User: The target is a CopC domain-containing protein from Gammaproteobacteria, possibly just one domain of it, and the binder is a 90-residue minibinder.

Target sequence: MSNRLLSKAALSAAILSIGIYSTAHAHSGGATLNPRGGNPSATALAAITCSKYTKLSEEPAKLIVQLRDISPPVEGLLLSVQIYKGTQAISITDPVSGDANYSPAVELNAGPGAYQVLLDKTAAGPRQFDLIWHCESAEGIHTETQINVRQFQ

Starting binder: MKLDKVIVVVEDEDGNVLAQKIPIKNAKKVGKGIYRVEVKKPTKEDELVSVLANLLKNAESVGKKRVYTVKYTDEDGDEYTLTFLYRLVR

Predicted structure:
């Protein structure tokens, strides 16, 4: 039985082993971008939705993201994250290839709703990464956070 | 003023999406702040969408990441939303 659709679905699920774990703090997940290594233009895109836990809870104001590159270092091969919602955007490039340290946190203050979070690379090669994300109110209180992976290359 | 980075996210009417980092050499300048960009369709990746993008429209200052959105309807009447994430430099 050689159903390529089933293989692609199974491989995609394995590659996108971004566990959506709800803890008392931020959410985290990891995967490998461009696991076959040949695409310098490979991207991953997720929608992260910020909302209230209940109608009595704090209103979300922002999404906060940190990124680290946990693959072996390769000169010139860096990971970047872009966050956008509406006409607002912010980005950061992890300045060190494969140092296993989280980048400085970036945040986009664009209120409740879906934020688009896009990972890209500066050159060809696979990058195993970890991402931390969470939504907060203006006062810094964690709010409901949901993720939907839209594309993974 | 030069285009330094461009990523295009193409979304169809069904919500299928394809995000594509465009090599700068493939974003052809055709006027002041206007670029011709060809990008793949989300579920028809061998088919291209060619669009003129006016990337000065939302520029406030050099070096900041910008967002520019256009709609495109192909010959079959299928509608796409193209979101450009880009940076202009000196």
């Amino acid at each position: 039985m050689s159903n390529r659709l089933l293989s692609k679905a199974a491989l995609s699920a394995a590659i996108l082993s971004i566990g959506i774990y709800s803890t008392a703090h931020a959410h985290s997940g990891g995967a490998t971008l461009n696991p076959r290594g040949g695409n310098p233009s490979a991207t991953a895109l997720a929608a992260i939705t910020c909302s209230k836990y209940t109608k009595l809870s704090e209103e979300p104001a922002k999404l906060i993201v940190q990124l680290r590159d946990i693959s072996p270092p390769v000169e010139g091969l860096l990971l970047s994250v872009q966050i956008y919602k509406g006409t607002q955007a912010i980005s950061i490039t992890d300045p060190v290839s494969g140092d296993a340290n989280y980048s400085p946190a970036v945040e986009l203050n664009a209120g409740p709703g879906a934020y688009q979070v896009l990972l890209d690379k500066t050159a060809a090669g696979p990058r195993q990464f970890d991402l931390i994300w969470h939504c907060e109110s203006a006062e810094g209180i964690h709010t409901e956070t949901q993720i939907n992976v839209r594309q993974f290359q | 003023m030069k285009l330094d980075k461009v990523i295009v996210v193409v979304e169809d009417e069904d919500g299928n999406v394809l995000a594509q980092k465009i090599p700068i050499k493939n974003a052809k300048k055709v006027g002041k702040g206007i670029y011709r960009v060809e990008v793949k369709k989300p579920t028809k990746e061998d088919e291209l969408v060619s669009v003129l993008a006016n990337l000065l429209k939302n520029a406030e200052s050099v070096g900041k990441k910008r967002v520019y959105t256009v709609k495109y309807t192909d010959e079959d009447g299928d509608e796409y939303t193209l979101t450009f994430l880009y940076r202009l430099v000196r």

What is the site like?

Advisor: It consists mostly of beta strands. All structures and outcomes discussed here are computed, not measured.

The binder's second strand hydrogen-bonds through its backbone to target Ser41, Thr43 and Gln151. Binder Ile7, Val17 and Leu85 cover target Leu118, Leu45 and Tyr84, respectively. Salt bridges join binder Glu11 to target Arg150 and binder Lys21 to target Asp120.

User: Each candidate mutates the parent, the best binder so far. What about valine in place of Ile7 and arginine in place of Gln20?

Advisor: The modelled interface deteriorates sharply, with no reliable placement of the binder. Ile7 rests against target Leu118 and Asp120, while Gln20 has no lasting contact. The smaller valine may leave a gap, but either mutation could be responsible.

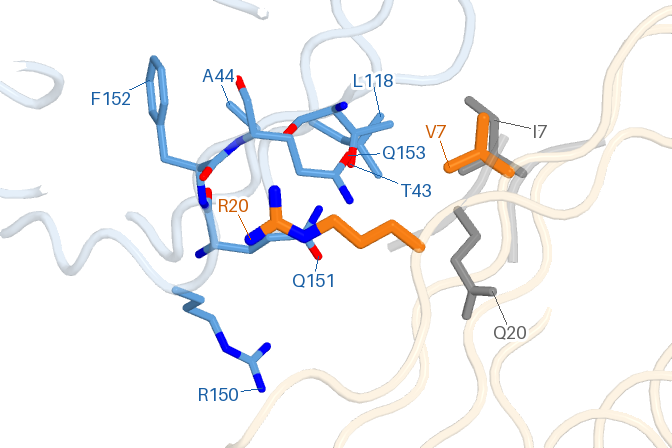
Binder Val7 and Arg20 overlaid on the parent's pose near target Leu118 and Gln151, with old side chains gray, new ones orange and target residues blue. Each close-up shows one of several predicted models, with close polar atoms joined by dashes; the text follows the consensus of the predictions, so the two can differ.

User: And phenylalanine in place of Leu18, asparagine in place of Lys65 and methionine in place of Leu85?

Advisor: The predicted effect is negative. Loop position 65 trades a hydrogen bond to target Gln82 for one to Ser91, plus contact with Ala89. Met85 adds target Gln82, Phe18 only grazes the target, and the binder shifts. Extra contacts need not mean a better fit.

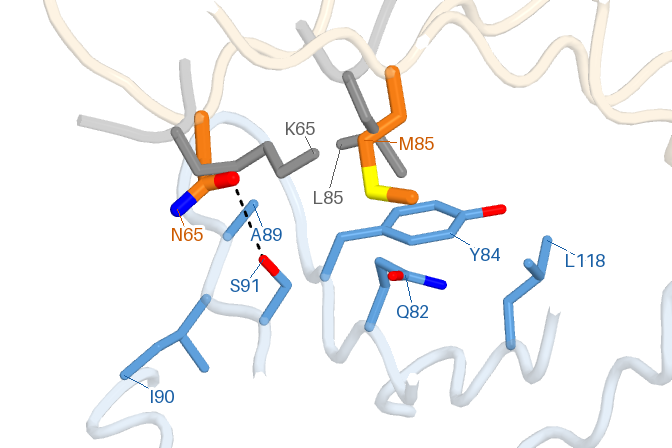
Binder Asn65 and Met85 near target Gln82, Tyr84 and Ser91.

User: Isoleucine in place of Val9, phenylalanine in place of Val17 and proline in place of Ala19?

Advisor: The predicted effect is strongly negative, leaving the pose uncertain. Ala19's backbone bonds to target Thr43 and Gln151. Proline lacks an amide hydrogen and could disrupt this, though the two enlarged side chains might also crowd target Leu45.

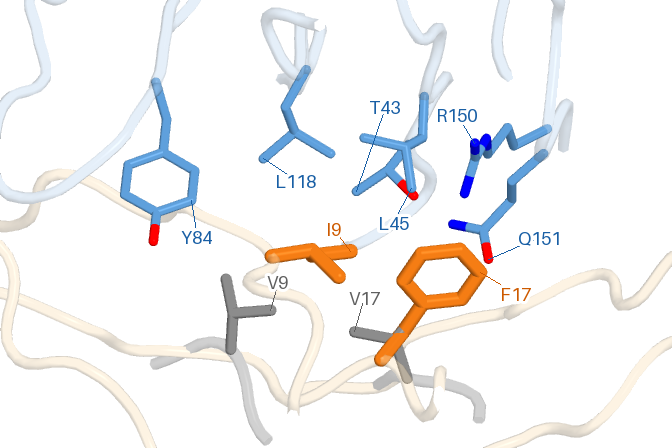
Binder Phe17 and Ile9 near target Leu45, Leu118 and Arg150.

User: What does isoleucine in place of Val67 do?

Advisor: The modelled interface improves, making this the parent. From the sixth strand, valine contacts target Thr87; isoleucine also reaches Tyr84 and Ala89, its extra carbon probably filling spare room. Binder Gly15 gains a backbone hydrogen bond to target Arg150.

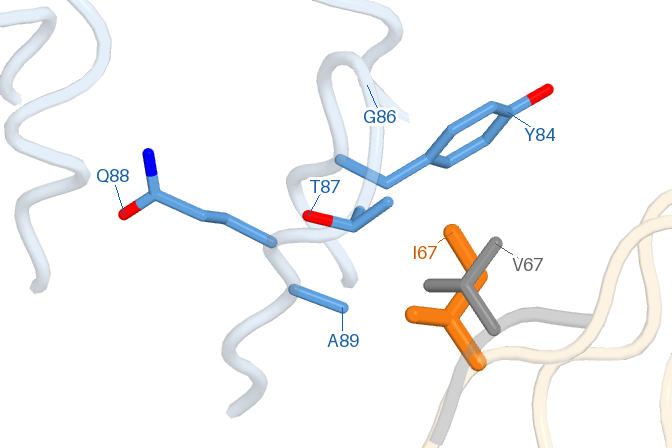
Binder Ile67 near target Tyr84, Thr87 and Ala89.

User: Leucine in place of Lys5, asparagine in place of Gly63 and histidine in place of Ile67?

Advisor: Here the modelled interface deteriorates greatly. Leu5 cannot keep lysine's salt bridge to target Asp120, and His67 exchanges contact with target Thr87 for a hydrogen bond to Gly86's backbone. Binder Gly15 loses its bond, while position 63 stays unengaged. No single cause is isolated.

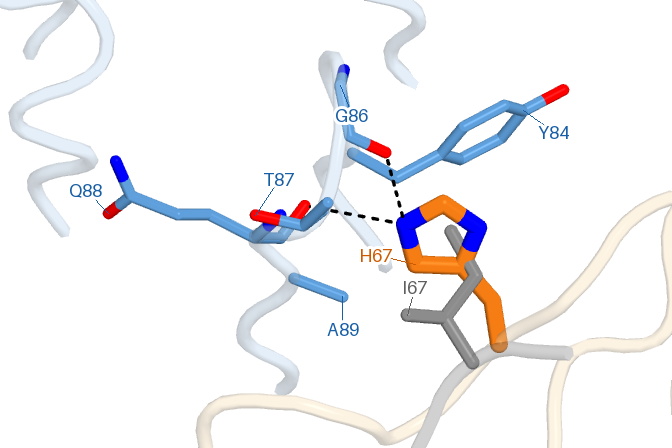
Binder His67 near target Tyr84, Gly86 and Ala89.

User: Isoleucine in place of Val30 and valine in place of Tyr68?

Advisor: A large negative effect is predicted, and no dependable complex emerges. Neither original strand residue holds the target, so contacts offer no explanation; the binder's own fold may suffer.

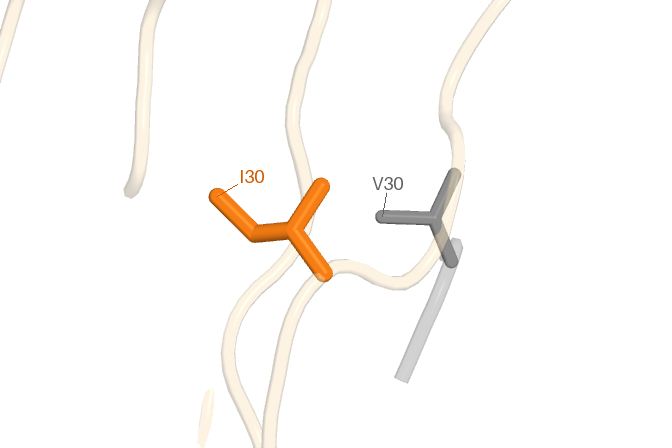
Binder Ile30 overlaid on the parent's pose, with no target residue nearby.

User: What about phenylalanine in place of Leu18 alone?

Advisor: The modelled interface deteriorates. Both residues merely brush target Gln151 and Gln153, but the ring also skims Ala10 and Leu11, and the binder moves. Its bulk seems to find no useful pocket.

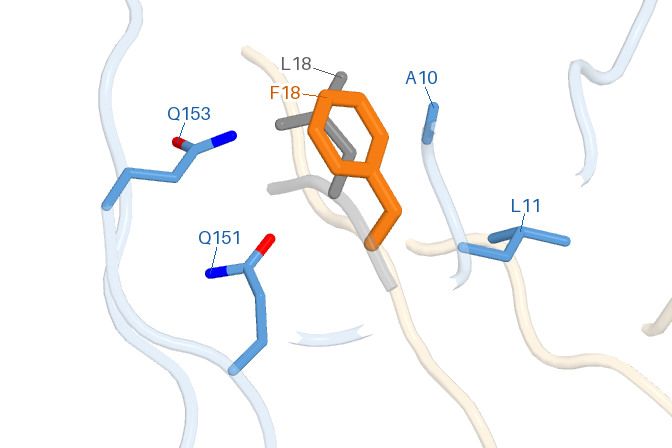
Binder Phe18 near target Ala10, Leu11 and Gln151, with the parent overlaid on the new pose.

User: Arginine in place of Lys5 and serine in place of Gly15?

Advisor: The predicted effect is positive, and both mutations join Ile67 in the parent. Position 5, on the first strand, swaps its salt bridge with target Asp120 for a hydrogen bond to Ser91. Ser15 keeps the backbone bond to target Arg150 and may stiffen the second strand. Either could supply the gain.

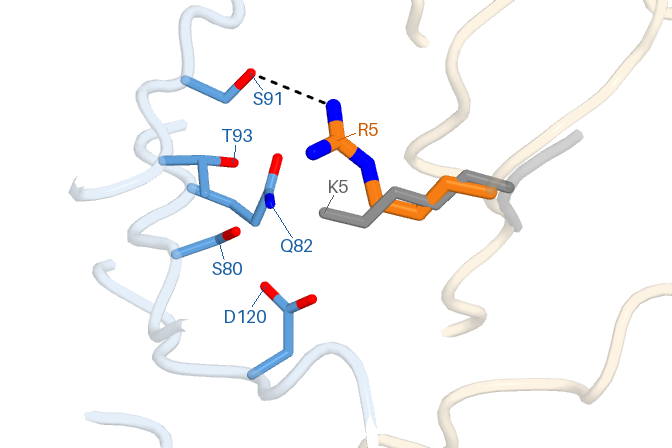
Binder Arg5 near target Ser91 and Asp120.

User: Leucine in place of Val17 and threonine in place of Lys21?

Advisor: This candidate's modelled interface deteriorates markedly. Leu17 retains valine's partners, but short, neutral Thr21 loses the salt bridge to target Asp120 and the hydrogen bond to Lys121's backbone. The binder shifts, plausibly because that anchor is gone.

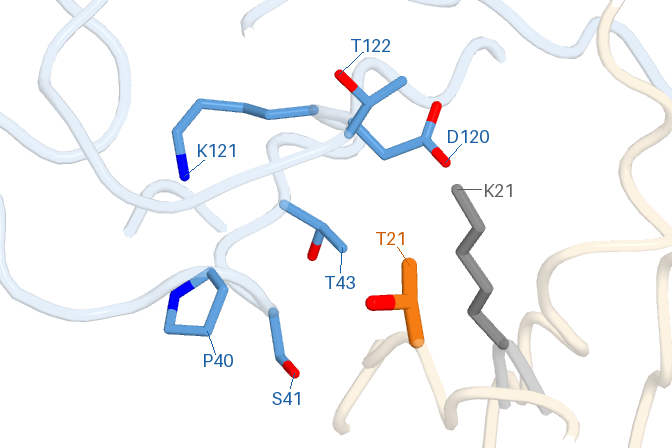
Binder Thr21 near target Ser41, Asp120 and Lys121.

User: Leucine in place of both Ile7 and Lys21?

Advisor: The predicted effect is heavily negative. Leu7 still meets target Gln82, Leu118 and Asp120, whereas Leu21 lies against that aspartate without balancing its charge, which is probably costly. The pose changes and binder Arg5 loses its hydrogen bond.

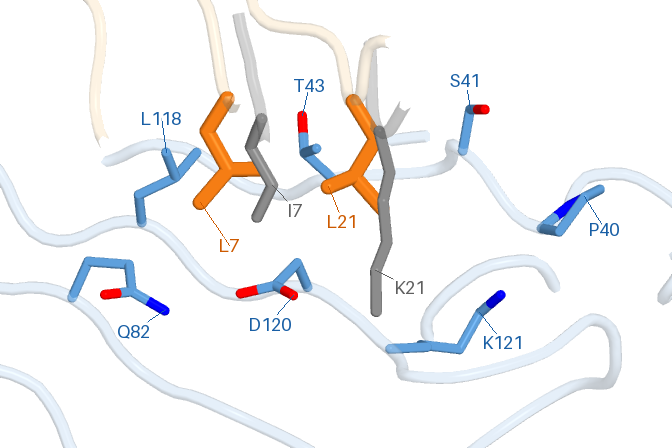
Binder Leu21 and Leu7 near target Leu118 and Asp120, with the parent overlaid on the new pose.

User: And just arginine in place of Lys21?

Advisor: The modelled interface deteriorates severely. Arginine preserves the salt bridge to target Asp120 and adds a backbone-to-backbone bond with Ser41, yet the binder moves and its Arg5 releases target Ser91. Charge alone is apparently not enough.

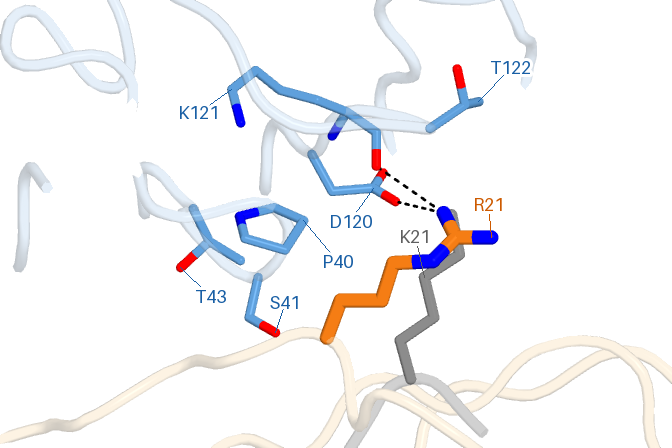
Binder Arg21 near target Ser41, Asp120 and Lys121.

User: Leucine in place of Arg5, threonine in place of Leu18 and serine in place of Pro23?

Advisor: Together their predicted effect is very negative. Leu5 cannot hydrogen-bond to target Ser91, and positions 18 and 23 lose their faint contacts. Binder Ala19's backbone bond moves from target Gln151 to Gln153, suggesting that the strand slips.

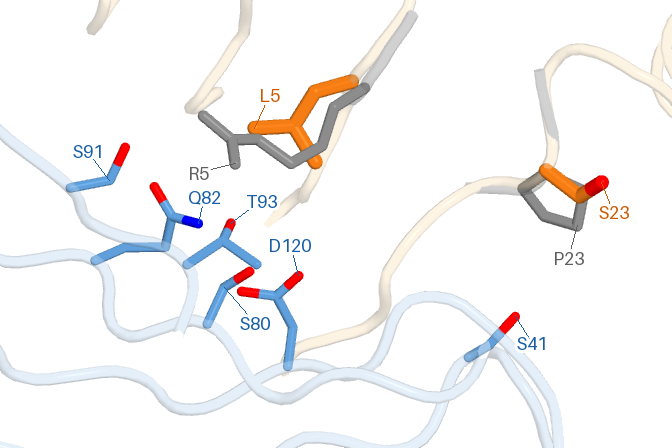
Binder Leu5 and Ser23 near target Ser41, Gln82 and Ser91.

User: Arginine in place of Lys21 with glutamate in place of Ser61?

Advisor: The predicted effect is roughly neutral, so the parent stays. Arg21 keeps the salt bridge and contacts target Thr122 instead of bonding to Lys121. Loop position 61 has no stable target contact before or after, so why this fares better than Arg21 alone is unclear.

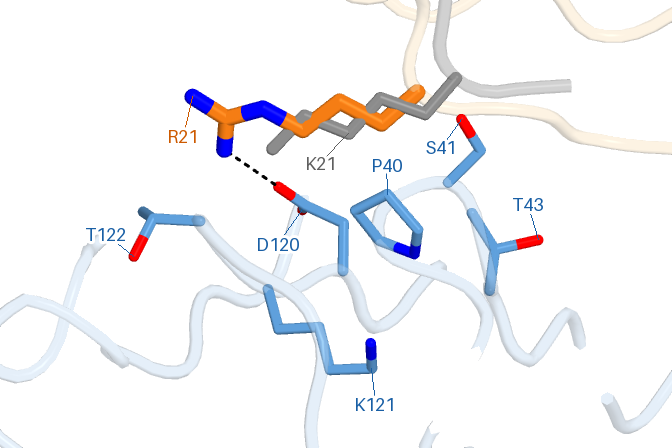
Binder Arg21 near target Ser41, Asp120 and Thr122.

User: Tyrosine in place of Arg5, valine in place of Ser15 and glutamine in place of Ala19?

Advisor: The modelled interface deteriorates drastically, without a trustworthy pose. All three original residues hydrogen-bond to the target, at Ser91, Arg150, Thr43 and Gln151. Glutamine may be too large where alanine sits, but the mutations cannot be separated.

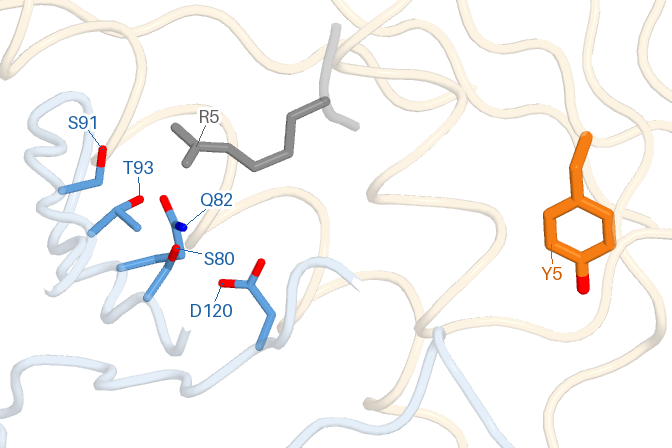
Binder Tyr5 overlaid on the parent's pose near target Gln82 and Ser91.

User: Phenylalanine in place of Leu18, methionine in place of Lys65 and aspartate in place of Leu85?

Advisor: A strongly negative effect is predicted, and the binder's placement is unresolved. Leu18 and Lys65 touch the target only lightly, but Leu85 lies against target Tyr84, where burying a charge could be costly. Phe18 is also unfavorable alone in an earlier parent.

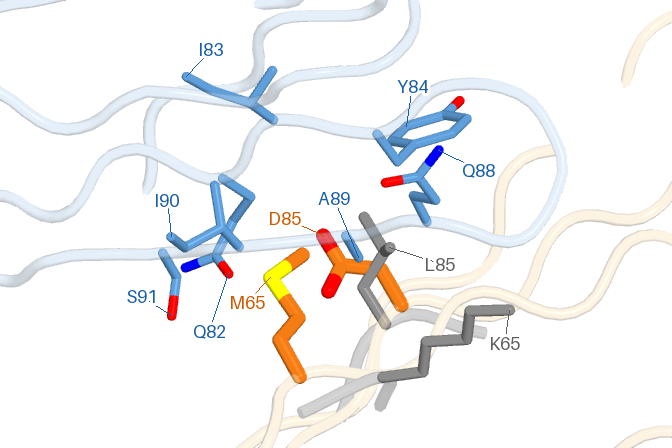
Binder Met65 and Asp85 overlaid on the parent's pose near target Tyr84 and Ala89.

User: Leucine in place of Ile7, lysine in place of Pro23 and serine in place of Asn26?

Advisor: The modelled interface deteriorates steeply. Leu7 keeps isoleucine's partners, and both loop positions remain marginal or unengaged. The binder nevertheless shifts, its Arg5 switching from target Ser91 to Asp120. Losing isoleucine's shape or proline's rigidity might be responsible.

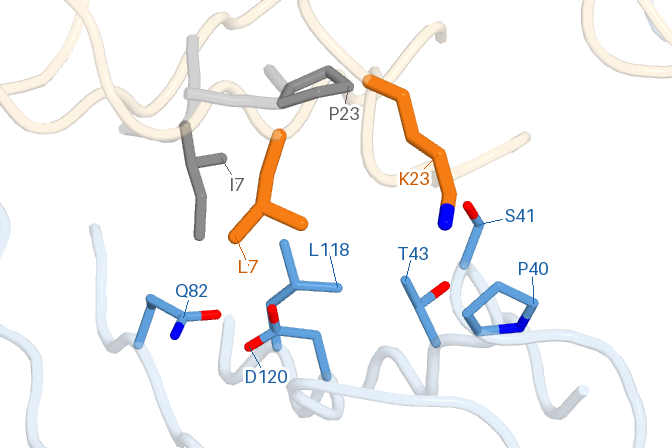
Binder Leu7 and Lys23 near target Ser41, Leu118 and Asp120.

User: Methionine in place of Arg5, arginine in place of Lys21 and valine in place of Lys65?

Advisor: The modelled interface improves, and all three are kept. Where Lys65 only grazes target Thr87, Val65 nestles against Ala89, Ile90 and Ser91. Met5 trades the bond to target Ser91 for packing against Gln82, and Arg21 holds target Asp120 while reaching Thr122. The new nonpolar packing may help accommodate arginine, but credit belongs to the combination.

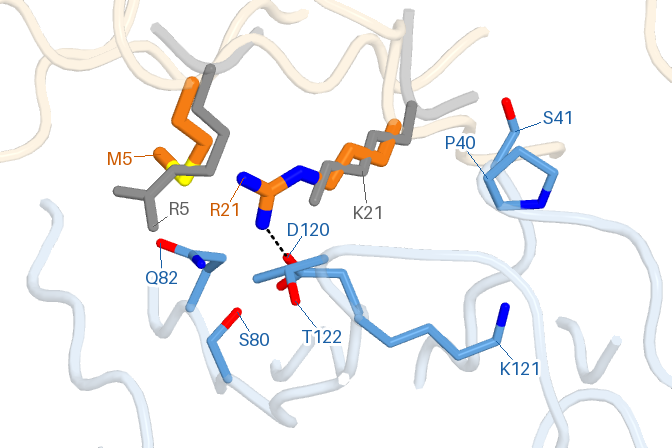
Binder Arg21 and Met5 near target Gln82, Asp120 and Thr122.

User: Which design is best overall?

Advisor: That last candidate, carrying Met5, Ser15, Arg21, Val65 and Ile67. Its modelled interface improves greatly on the start and is confidently predicted.

Final binder: MKLDMVIVVVEDEDSNVLAQRIPIKNAKKVGKGIYRVEVKKPTKEDELVSVLANLLKNAESVGKVRIYTVKYTDEDGDEYTLTFLYRLVR

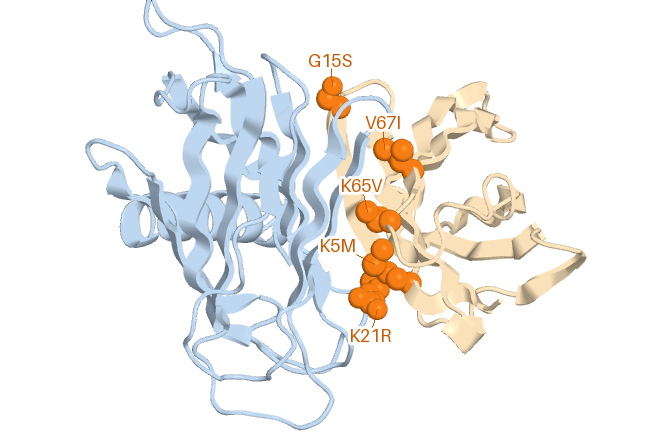
The final complex, with the target pale blue, the binder pale orange and side chains differing from the start as orange spheres.

User: What does this target want from a binder?

Advisor: The predictions favor a strand whose backbone bonds to target Ser41, Thr43 and Gln151, with small Ala19 and moderately sized Val17 and Leu18 on the binder. They retain binder Glu11 opposite target Arg150 and favor a positive residue at binder position 21 opposite target Asp120: lysine, or arginine in suitable company.

They also favor nonpolar binder side chains across the target's sheet: Met5 at Gln82, Ile7 at Leu118, Val65 at Ala89, and Ile67 and Leu85 at Tyr84. Only Ile67 shows its benefit in isolation.

On the binder, they disfavor phenylalanine at 18. Less certainly, since these mutations come in groups, they disfavor a neutral residue at 21, proline or glutamine at 19, aspartate at 85, and replacing Ile7, Pro23 or the pair Val30 and Tyr68.